Biochemist: The target is a COQ9 C-terminal domain-containing protein from Rhodospirillales, possibly just one domain of it: MSVAATDGQPPEIVESLFPSGVPGAMEAWCDLADREMAEAADLSGLRTPQRVRTLIATRLRLARPDKEAVRLALARQALPWNARLAARTLARTVSAIWEAAGDRSDDLSWYTRRATLAGLYGSVLAYWMGDPSEDDAATLAFLDRQLARLARMQKPGKVA

The starting design is a 65-residue minibinder: NDEVILFLAVLKKAKRRLRRKKDDDDDDDDDERRREFDEFYAAARDYFSAKGNPEALEEAERIFA

Computed backbone of the complex, before any changes:
């Protein structure tokens, strides 16, 4: 691993934080969260739906100490002038989840998988905002229901 | 307020990433995480100084230590 690109210079994400205030801090936090999620999740032996489930669950667990900050970030992203920021950070997290799950495709299904995960993750995050349960239990039950719905939509190709 | 909460959340997360070596981590990975944390701290310190917020500076210093 090379550090030659930033010798004596702050990383690009740190520069974004410094001049941008709240938007920069939101992007920096999300970037760190995406990397933490990928580093912490144990995906060995899991098929894709369970890899996605595990990655999302891991991300929520690691974000739990910062839940107040996430609420503030989401409230700011609900403002119309932050729509580009909201889309960018969501797309980065969706890409990070698929990359960590081992999805290397760049075929036609690439867009479908990303749109599907964006909808799933976005709804899980919104549900999580109001979830008072210990260890995110209610949110994880919601996630499991949504994954079961998606699996049923794929049922026409049953081979079992 | 919002800015303080978010900047400090970044520092706290970066600090948590310094904590445990993975079994396959080496010294270069530890150095990278440390450099990143130091850079986020410097950015937050500069930002809070420019805003004139000594309480936020104090909290950032506690996280850094």
């Amino acid at each position: 691993m090379s550090v030659a690109a930033t010798d004596g210079q702050p990383p690009e994400i740190v520069e974004s934080l410094f001049p941008s205030g709240v938007p920069g801090a939101m992007e920096a936090w999300c970037d760190l969260a995406d990397r933490e999620m990928a580093e912490a999740a144990d995906l060995s032996g899991l098929r894709t739906p369970q890899r996605v489930r595990t990655l999302i669950a891991t991300r929520l667990r690691l974000a739990r100490p910062d839940k107040e900050a996430v609420r503030l970030a989401l409230a700011r992203q609900a403002l119309p002038w932050n729509a580009r920021l909201a889309a960018r950070t969501l797309a980065r997290t969706v890409s990070a989840i698929w990359e960590a799950a081992g999805d290397r495709s760049d075929d036609l299904s690439w867009y479908t998988r990303r749109a599907t995960l964006a909808g799933l993750y976005g709804s899980v995050l919104a549900y999580w905002m109001g979830d008072p349960s210990e260890d995110d239990a209610a949110t994880l039950a919601f996630l499991d229901r949504q994954l079961a719905r998606l699996a049923r939509m794929q049922k026409p190709g049953k081979v079992a | 307020n919002d800015e303080v909460i978010l900047f400090l959340a970044v520092l706290k997360k970066a600090k948590r990433r310094l904590r445990r070596k993975k079994d396959d981590d080496d010294d270069d990975d530890d150095d990278e995480r440390r450099r990143e944390f130091d850079e986020f701290y410097a950015a937050a310190r500069d930002y809070f100084s420019a805003k004139g917020n000594p309480e936020a500076l104090e909290e950032a210093e506690r996280i850094f230590a």

How does it sit?

Structural biologist: Every structure and binding effect here is computed, with nothing measured at the bench. The binder's first helix makes most of the contacts. Its Ile5, Leu6, Phe7 and Val10 cover a largely nonpolar target surface that includes Val22, Ala25, Trp29, Ala69 and Leu72. Further along, its Lys13, Arg16 and Arg17 form salt bridges with target Glu36, Asp66 and Glu39, respectively. From the binder's second helix, Phe40 rests against target Leu17, Ala28 and Leu32, and Tyr47 against target Gly21.

Biochemist: What does the mutation L6P do in the first round?

Structural biologist: The modelled interaction gets much weaker. Binder Leu6 lies against target Val22, Met26 and Ala69, whereas the proline variant cannot be placed reliably. Proline lacks the backbone amide hydrogen a helix needs, so it probably disrupts the main binding helix. The starting design remains the incumbent, the best so far and the basis for the next round.

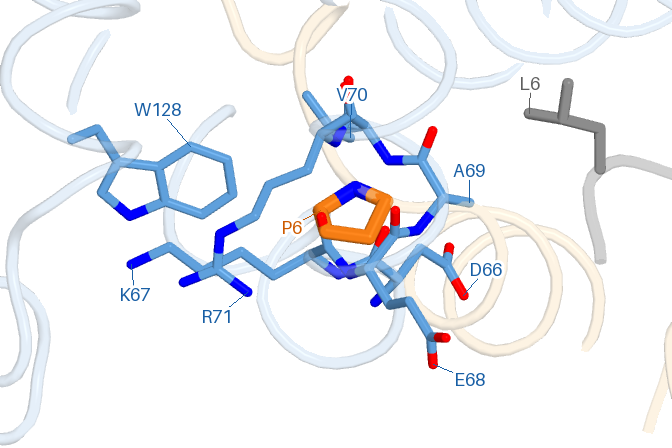
L6P laid onto the earlier pose near target Asp66 to Arg71 and Trp128, with the old side chain gray, the new one orange and target residues blue. The close-ups each come from a single predicted structure, whose polar contacts are dashed; the text follows the consensus of the predictions, so the two can differ.

Biochemist: And L6I with D31R?

Structural biologist: Predicted affinity is higher, and this becomes the incumbent. Binder Ile6 trades the leucine's partners for target Leu72 and Ala73, while binder Phe7 gains target Val22. The salt bridge to target Arg76 passes from binder Asp2 to Glu3. Binder position 31 has no consistent contact either way, so a better fit of the branched isoleucine is plausible, though the mutations are not tested separately.

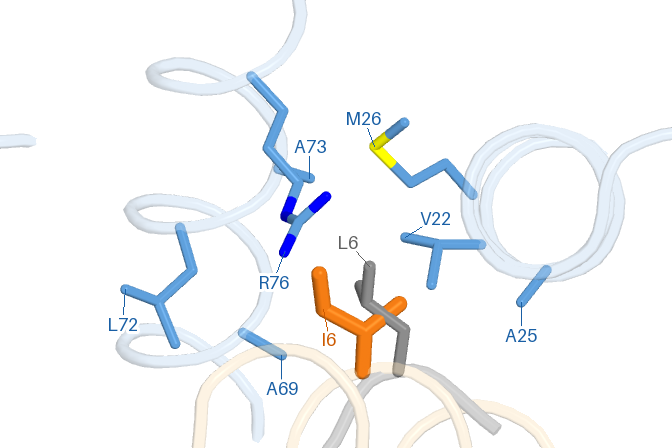
L6I among target Val22, Met26, Ala69, Leu72 and Ala73.

Biochemist: What about I5T, F7L and F40H together?

Structural biologist: They are predicted to destabilize the complex greatly. Binder Thr5 keeps target Ala69 and Leu72 but loses Glu68. Binder Leu7 meets target Phe18 instead of Gly21, Val22 and Ala25. Binder His40 loses target Phe18 and only grazes Ala28 and Leu32. Poorer nonpolar packing seems likely, but no single mutation can be blamed.

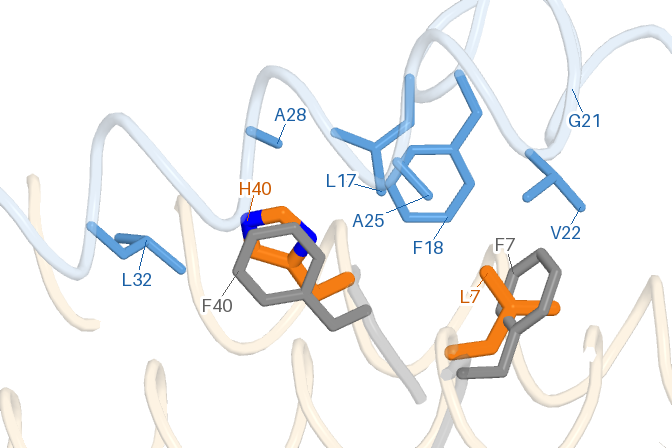
F7L and F40H with target Phe18, Gly21, Val22, Ala25, Ala28 and Leu32.

Biochemist: How do E3D, D29K and A43N fare?

Structural biologist: The modelled interaction gets stronger, and all three are carried forward. Binder Asp3 keeps the contact with target Val22 and the salt bridge to Arg76. Binder Asn43 touches target Phe18 as the alanine does, and binder position 29 stays without a regular partner. Binder Lys13 actually loses a salt bridge to target Asp66, so the contacts don't explain the gain.

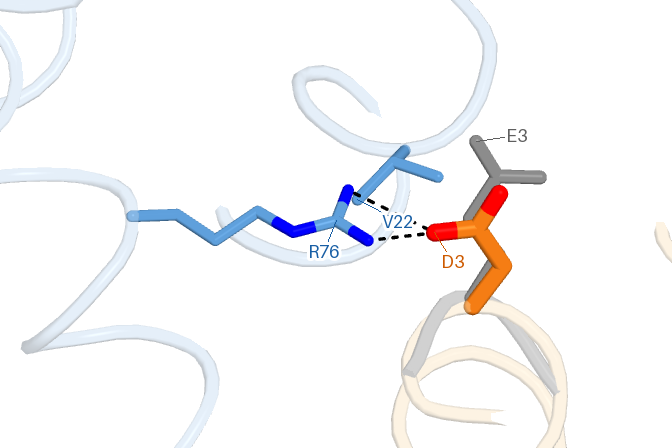
E3D beside target Val22 and Arg76, with the old binder laid onto the new pose.

Biochemist: What does I5T do alone?

Structural biologist: Predicted affinity is essentially unchanged, so the incumbent keeps Ile5. Threonine again gives up target Glu68 while holding Ala69 and Leu72. It branches like isoleucine, which may preserve the packing that matters.

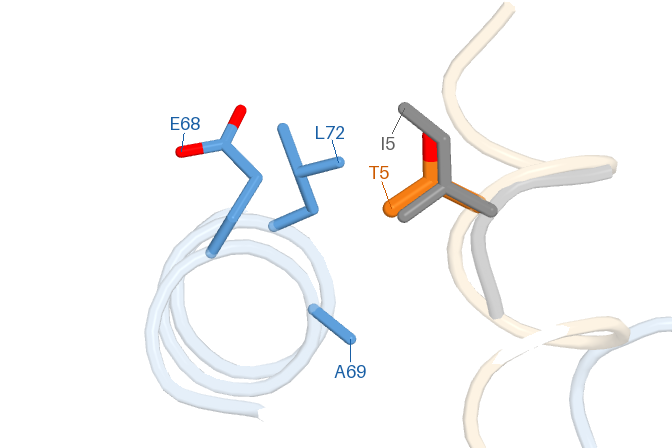
I5T against target Glu68, Ala69 and Leu72.

Biochemist: And N1S, R17I and Y47F?

Structural biologist: Predicted affinity is lower. Binder Ile17 touches target Leu32 and Glu36 but cannot form the arginine's salt bridge to Glu39. Binder Phe47 loses the tyrosine's contact with target Gly21, and binder Ile5 loses target Glu68. Binder position 1 has no lasting contact in either form, so suspicion falls on the other two mutations.

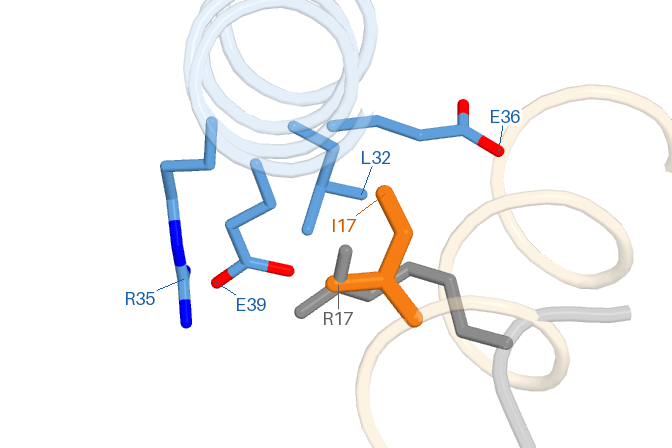
R17I near target Leu32, Arg35, Glu36 and Glu39.

Biochemist: What happens with E32R, R35E and F40H?

Structural biologist: The modelled interaction gets far weaker. In the incumbent, binder Glu32 brushes target Arg35, the binder's own Arg35 has no steady partner, and binder Phe40 covers target Ala28 and Leu32. The variant has no dependable placement, so charge repulsion and a polar histidine on a nonpolar patch are only possible explanations.

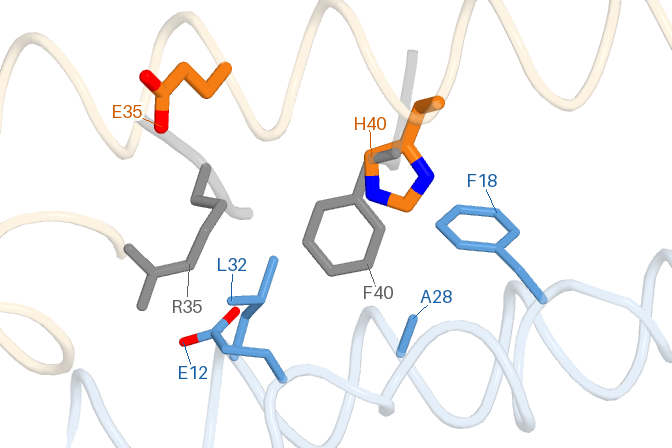
F40H and R35E laid onto the earlier pose, with target Glu12, Phe18, Ala28 and Leu32.

Biochemist: How about V4A with F7L?

Structural biologist: The pair is predicted to destabilize the complex. Binder Phe7 spans target Phe18, Gly21, Val22 and Ala25, while leucine reaches only Val22. Binder position 4 makes no consistent contact before or after. The missing ring is the likelier cause, and new contacts from binder Ile6 to target Ala73 and binder Ala9 to target Trp29 apparently don't compensate.

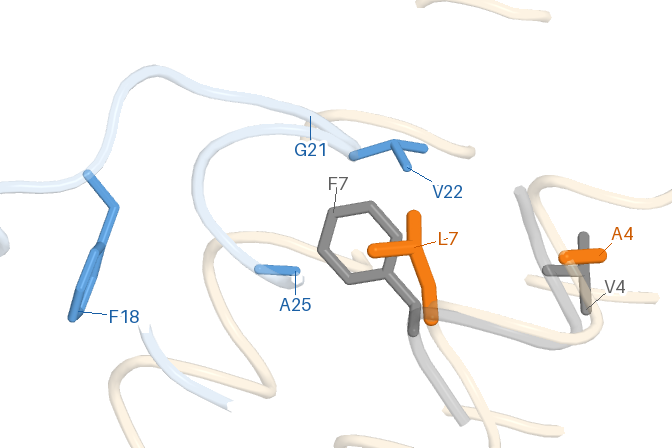
F7L and V4A with target Phe18, Gly21, Val22 and Ala25.

Biochemist: What about R17I by itself?

Structural biologist: Predicted affinity is much lower. Isoleucine keeps target Leu32, adds Glu36 and removes a positive charge near target Arg35, but the salt bridge to target Glu39 goes. Binder Arg16 also switches its bridge from target Asp66 to Glu36. I infer that charge pairing along this acidic stretch outweighs the nearby repulsion.

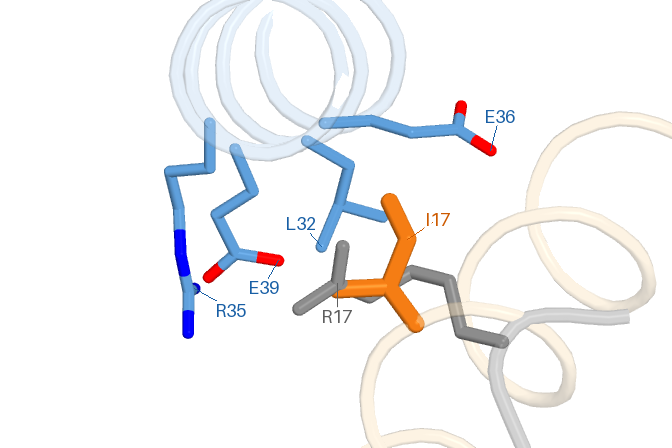
R17I beside target Leu32, Arg35, Glu36 and Glu39.

Biochemist: And F40I?

Structural biologist: It is predicted to stabilize the complex, giving a new incumbent. Binder Ile40 keeps target Ala28 and releases Leu32. Meanwhile binder Val10 gains target Ala28 and binder Asn43 gains target Ser20, although binder Glu36 comes near the similarly charged target Asp31. A smaller side chain that is still nonpolar may let its neighbours settle closer.

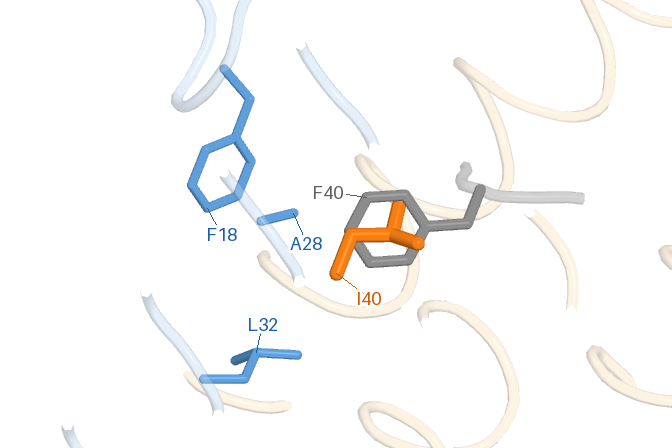
F40I with target Phe18, Ala28 and Leu32.

Biochemist: What do I40H and Y47F do?

Structural biologist: The modelled interaction gets much weaker. Binder His40 only skims target Ala28, where isoleucine sits firmly, and binder Phe47 keeps target Val22 but loses Gly21. The binder shifts, with its Ile6 leaving target Leu72 and its Val10 leaving target Ala28. Histidine's polarity or the missing tyrosine hydroxyl could be responsible, or both.

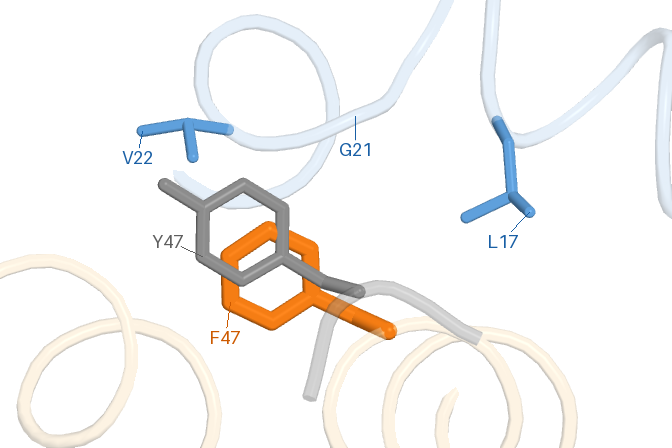
Y47F near target Leu17, Gly21 and Val22.

Biochemist: How does the round with I5T, F7L and R17I go?

Structural biologist: Predicted affinity is lower. Binder Thr5 loses target Glu68, binder Leu7 loses target Gly21 and Ala25, and binder Ile17 forfeits the bridge to target Glu39. Less packing and less charge pairing probably both count. The drop is smaller than for R17I alone on the previous incumbent, which the contacts don't account for.

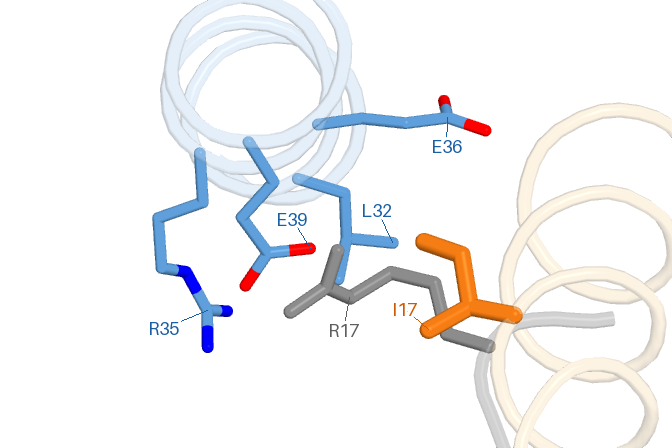
R17I with target Leu32, Arg35, Glu36 and Glu39.

Biochemist: And D46A?

Structural biologist: The modelled interaction gets weaker. Neither residue at binder position 46 touches the target consistently, and the only change is a new contact between binder Ala9 and target Trp29. The interface offers no clear reason.

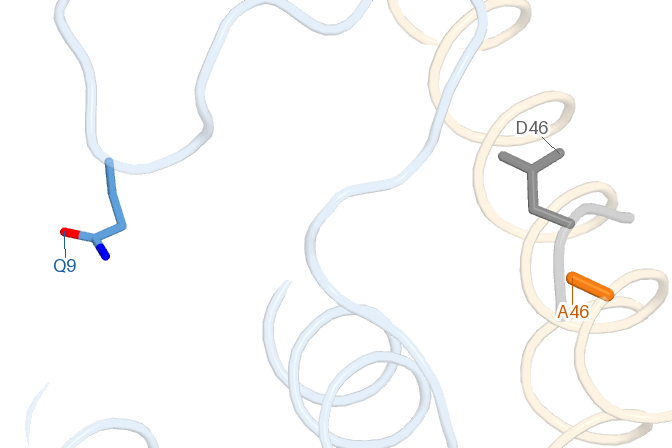
D46A shown with target Gln9.

Biochemist: What about combining F7L, I40H and Y47F?

Structural biologist: That is predicted to destabilize the complex severely. The incumbent's Phe7 and Tyr47 both cover target Gly21 and Val22, and its Ile40 meets target Ala28. The variant has no trustworthy pose to inspect, but altering these supports together may undermine the whole patch.

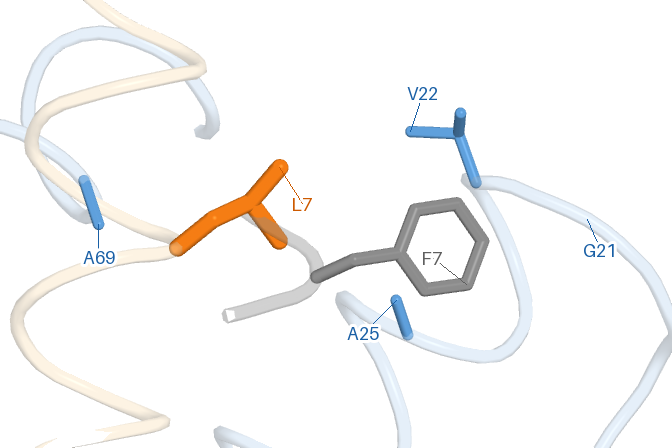
F7L laid onto the earlier pose, near target Gly21, Val22, Ala25 and Ala69.

Biochemist: How do D3G and N43G fare?

Structural biologist: Predicted affinity is lower. Binder Asp3 touches target Val22 and pairs with Arg76, whereas glycine hardly reaches either. Binder Asn43 contacts target Ser20 and hydrogen-bonds to the Gly21 backbone, and glycine does neither. Either loss could matter, as could glycine's tendency to loosen helices.

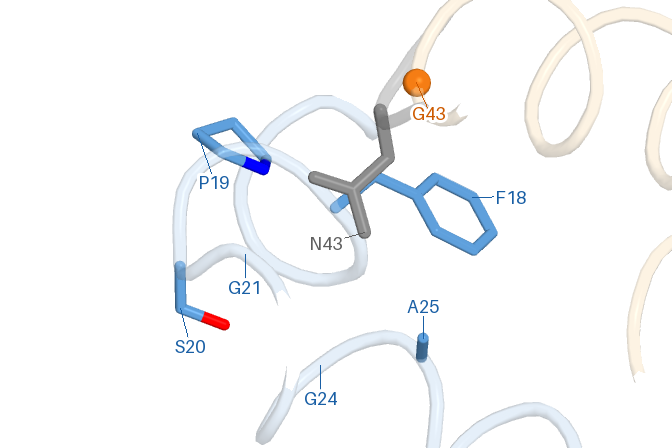
N43G beside target Phe18, Pro19, Ser20 and Gly21.

Biochemist: And I5T, F7L and D30A?

Structural biologist: The modelled interaction gets weaker. Binder Thr5 loses target Glu68, binder Leu7 loses target Gly21, and binder position 30 has no regular contact either way. Binder Val10 also leaves target Ala28. Since I5T alone is about neutral in an earlier round, F7L is the leading suspect.

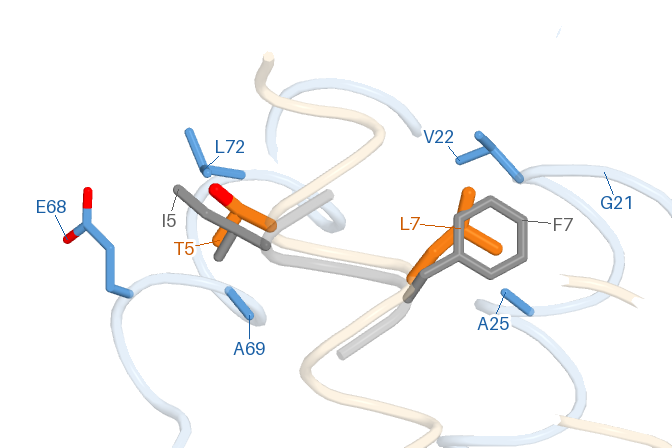
F7L and I5T with target Gly21, Val22, Ala25, Glu68, Ala69 and Leu72.

Biochemist: What does F7L do alone?

Structural biologist: It is predicted to destabilize the complex. Leucine retains target Val22 and Ala25 but not Gly21, and new contacts from binder Ile6 to target Val22 and binder Lys13 to target Ala33 don't rescue it. Glycine leaves its backbone exposed, and a flat ring probably covers that surface better than a forked side chain.

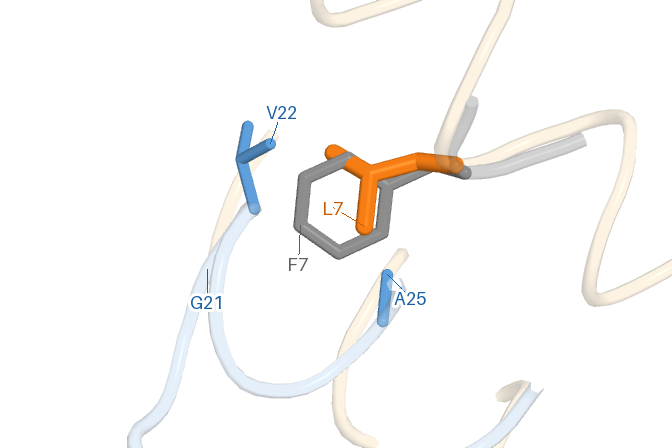
F7L against target Gly21, Val22 and Ala25.

Biochemist: And F7L with E58V?

Structural biologist: Predicted affinity is again lower than the incumbent's. Binder Leu7 misses target Gly21, binder Val10 loses target Ala28, and binder Lys13 and Arg17 no longer lie against target Glu36. Position 58, in the binder's third helix, has no steady contact as either residue, so F7L may be explanation enough.

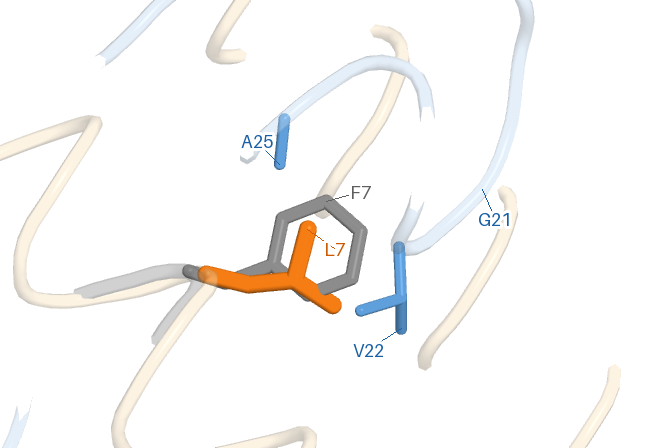
F7L near target Gly21, Val22 and Ala25.

Biochemist: Which design comes out best overall?

Structural biologist: The incumbent from the F40I round, carrying E3D, L6I, D29K, D31R, F40I and A43N. Its predicted affinity is much higher than the starting design's, and its interface is modelled with confidence. Its sequence is: NDDVIIFLAVLKKAKRRLRRKKDDDDDDKDRERRREFDEIYANARDYFSAKGNPEALEEAERIFA

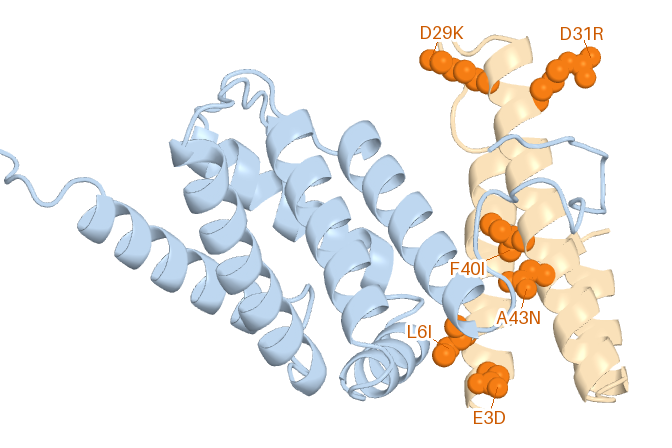
The final complex, with the target pale blue, the binder pale orange and side chains that differ from the start as orange spheres.

Biochemist: So what does this target want from a binder?

Structural biologist: The predictions favor an unbroken first helix with a nonpolar face: binder Ile6 against target Leu72, an aromatic Phe7 over target Gly21, Val22 and Ala25, and Val10 by target Ala28 and Trp29. Binder position 5 accepts isoleucine or threonine. Complementary charges flank that face, with binder Asp3 pairing with target Arg76, and binder Lys13, Arg16 and Arg17 with target Glu36, Asp66 and Glu39. Of those charges, only Arg17 is tested alone.

On the binder's second helix, they favor isoleucine over phenylalanine at position 40, facing target Ala28. The binder's Glu39, Asn43 and Tyr47 line the target stretch from Ser16 to Val22, the first two offering hydrogen bonds to its backbone, though their individual worth is untested.

They disfavor proline at binder position 6, leucine at 7, isoleucine at 17 and, for unclear reasons, alanine at 46. Histidine at 40, phenylalanine at 47 and glycines at 3 and 43 also look best avoided, though that evidence comes only from combined mutations.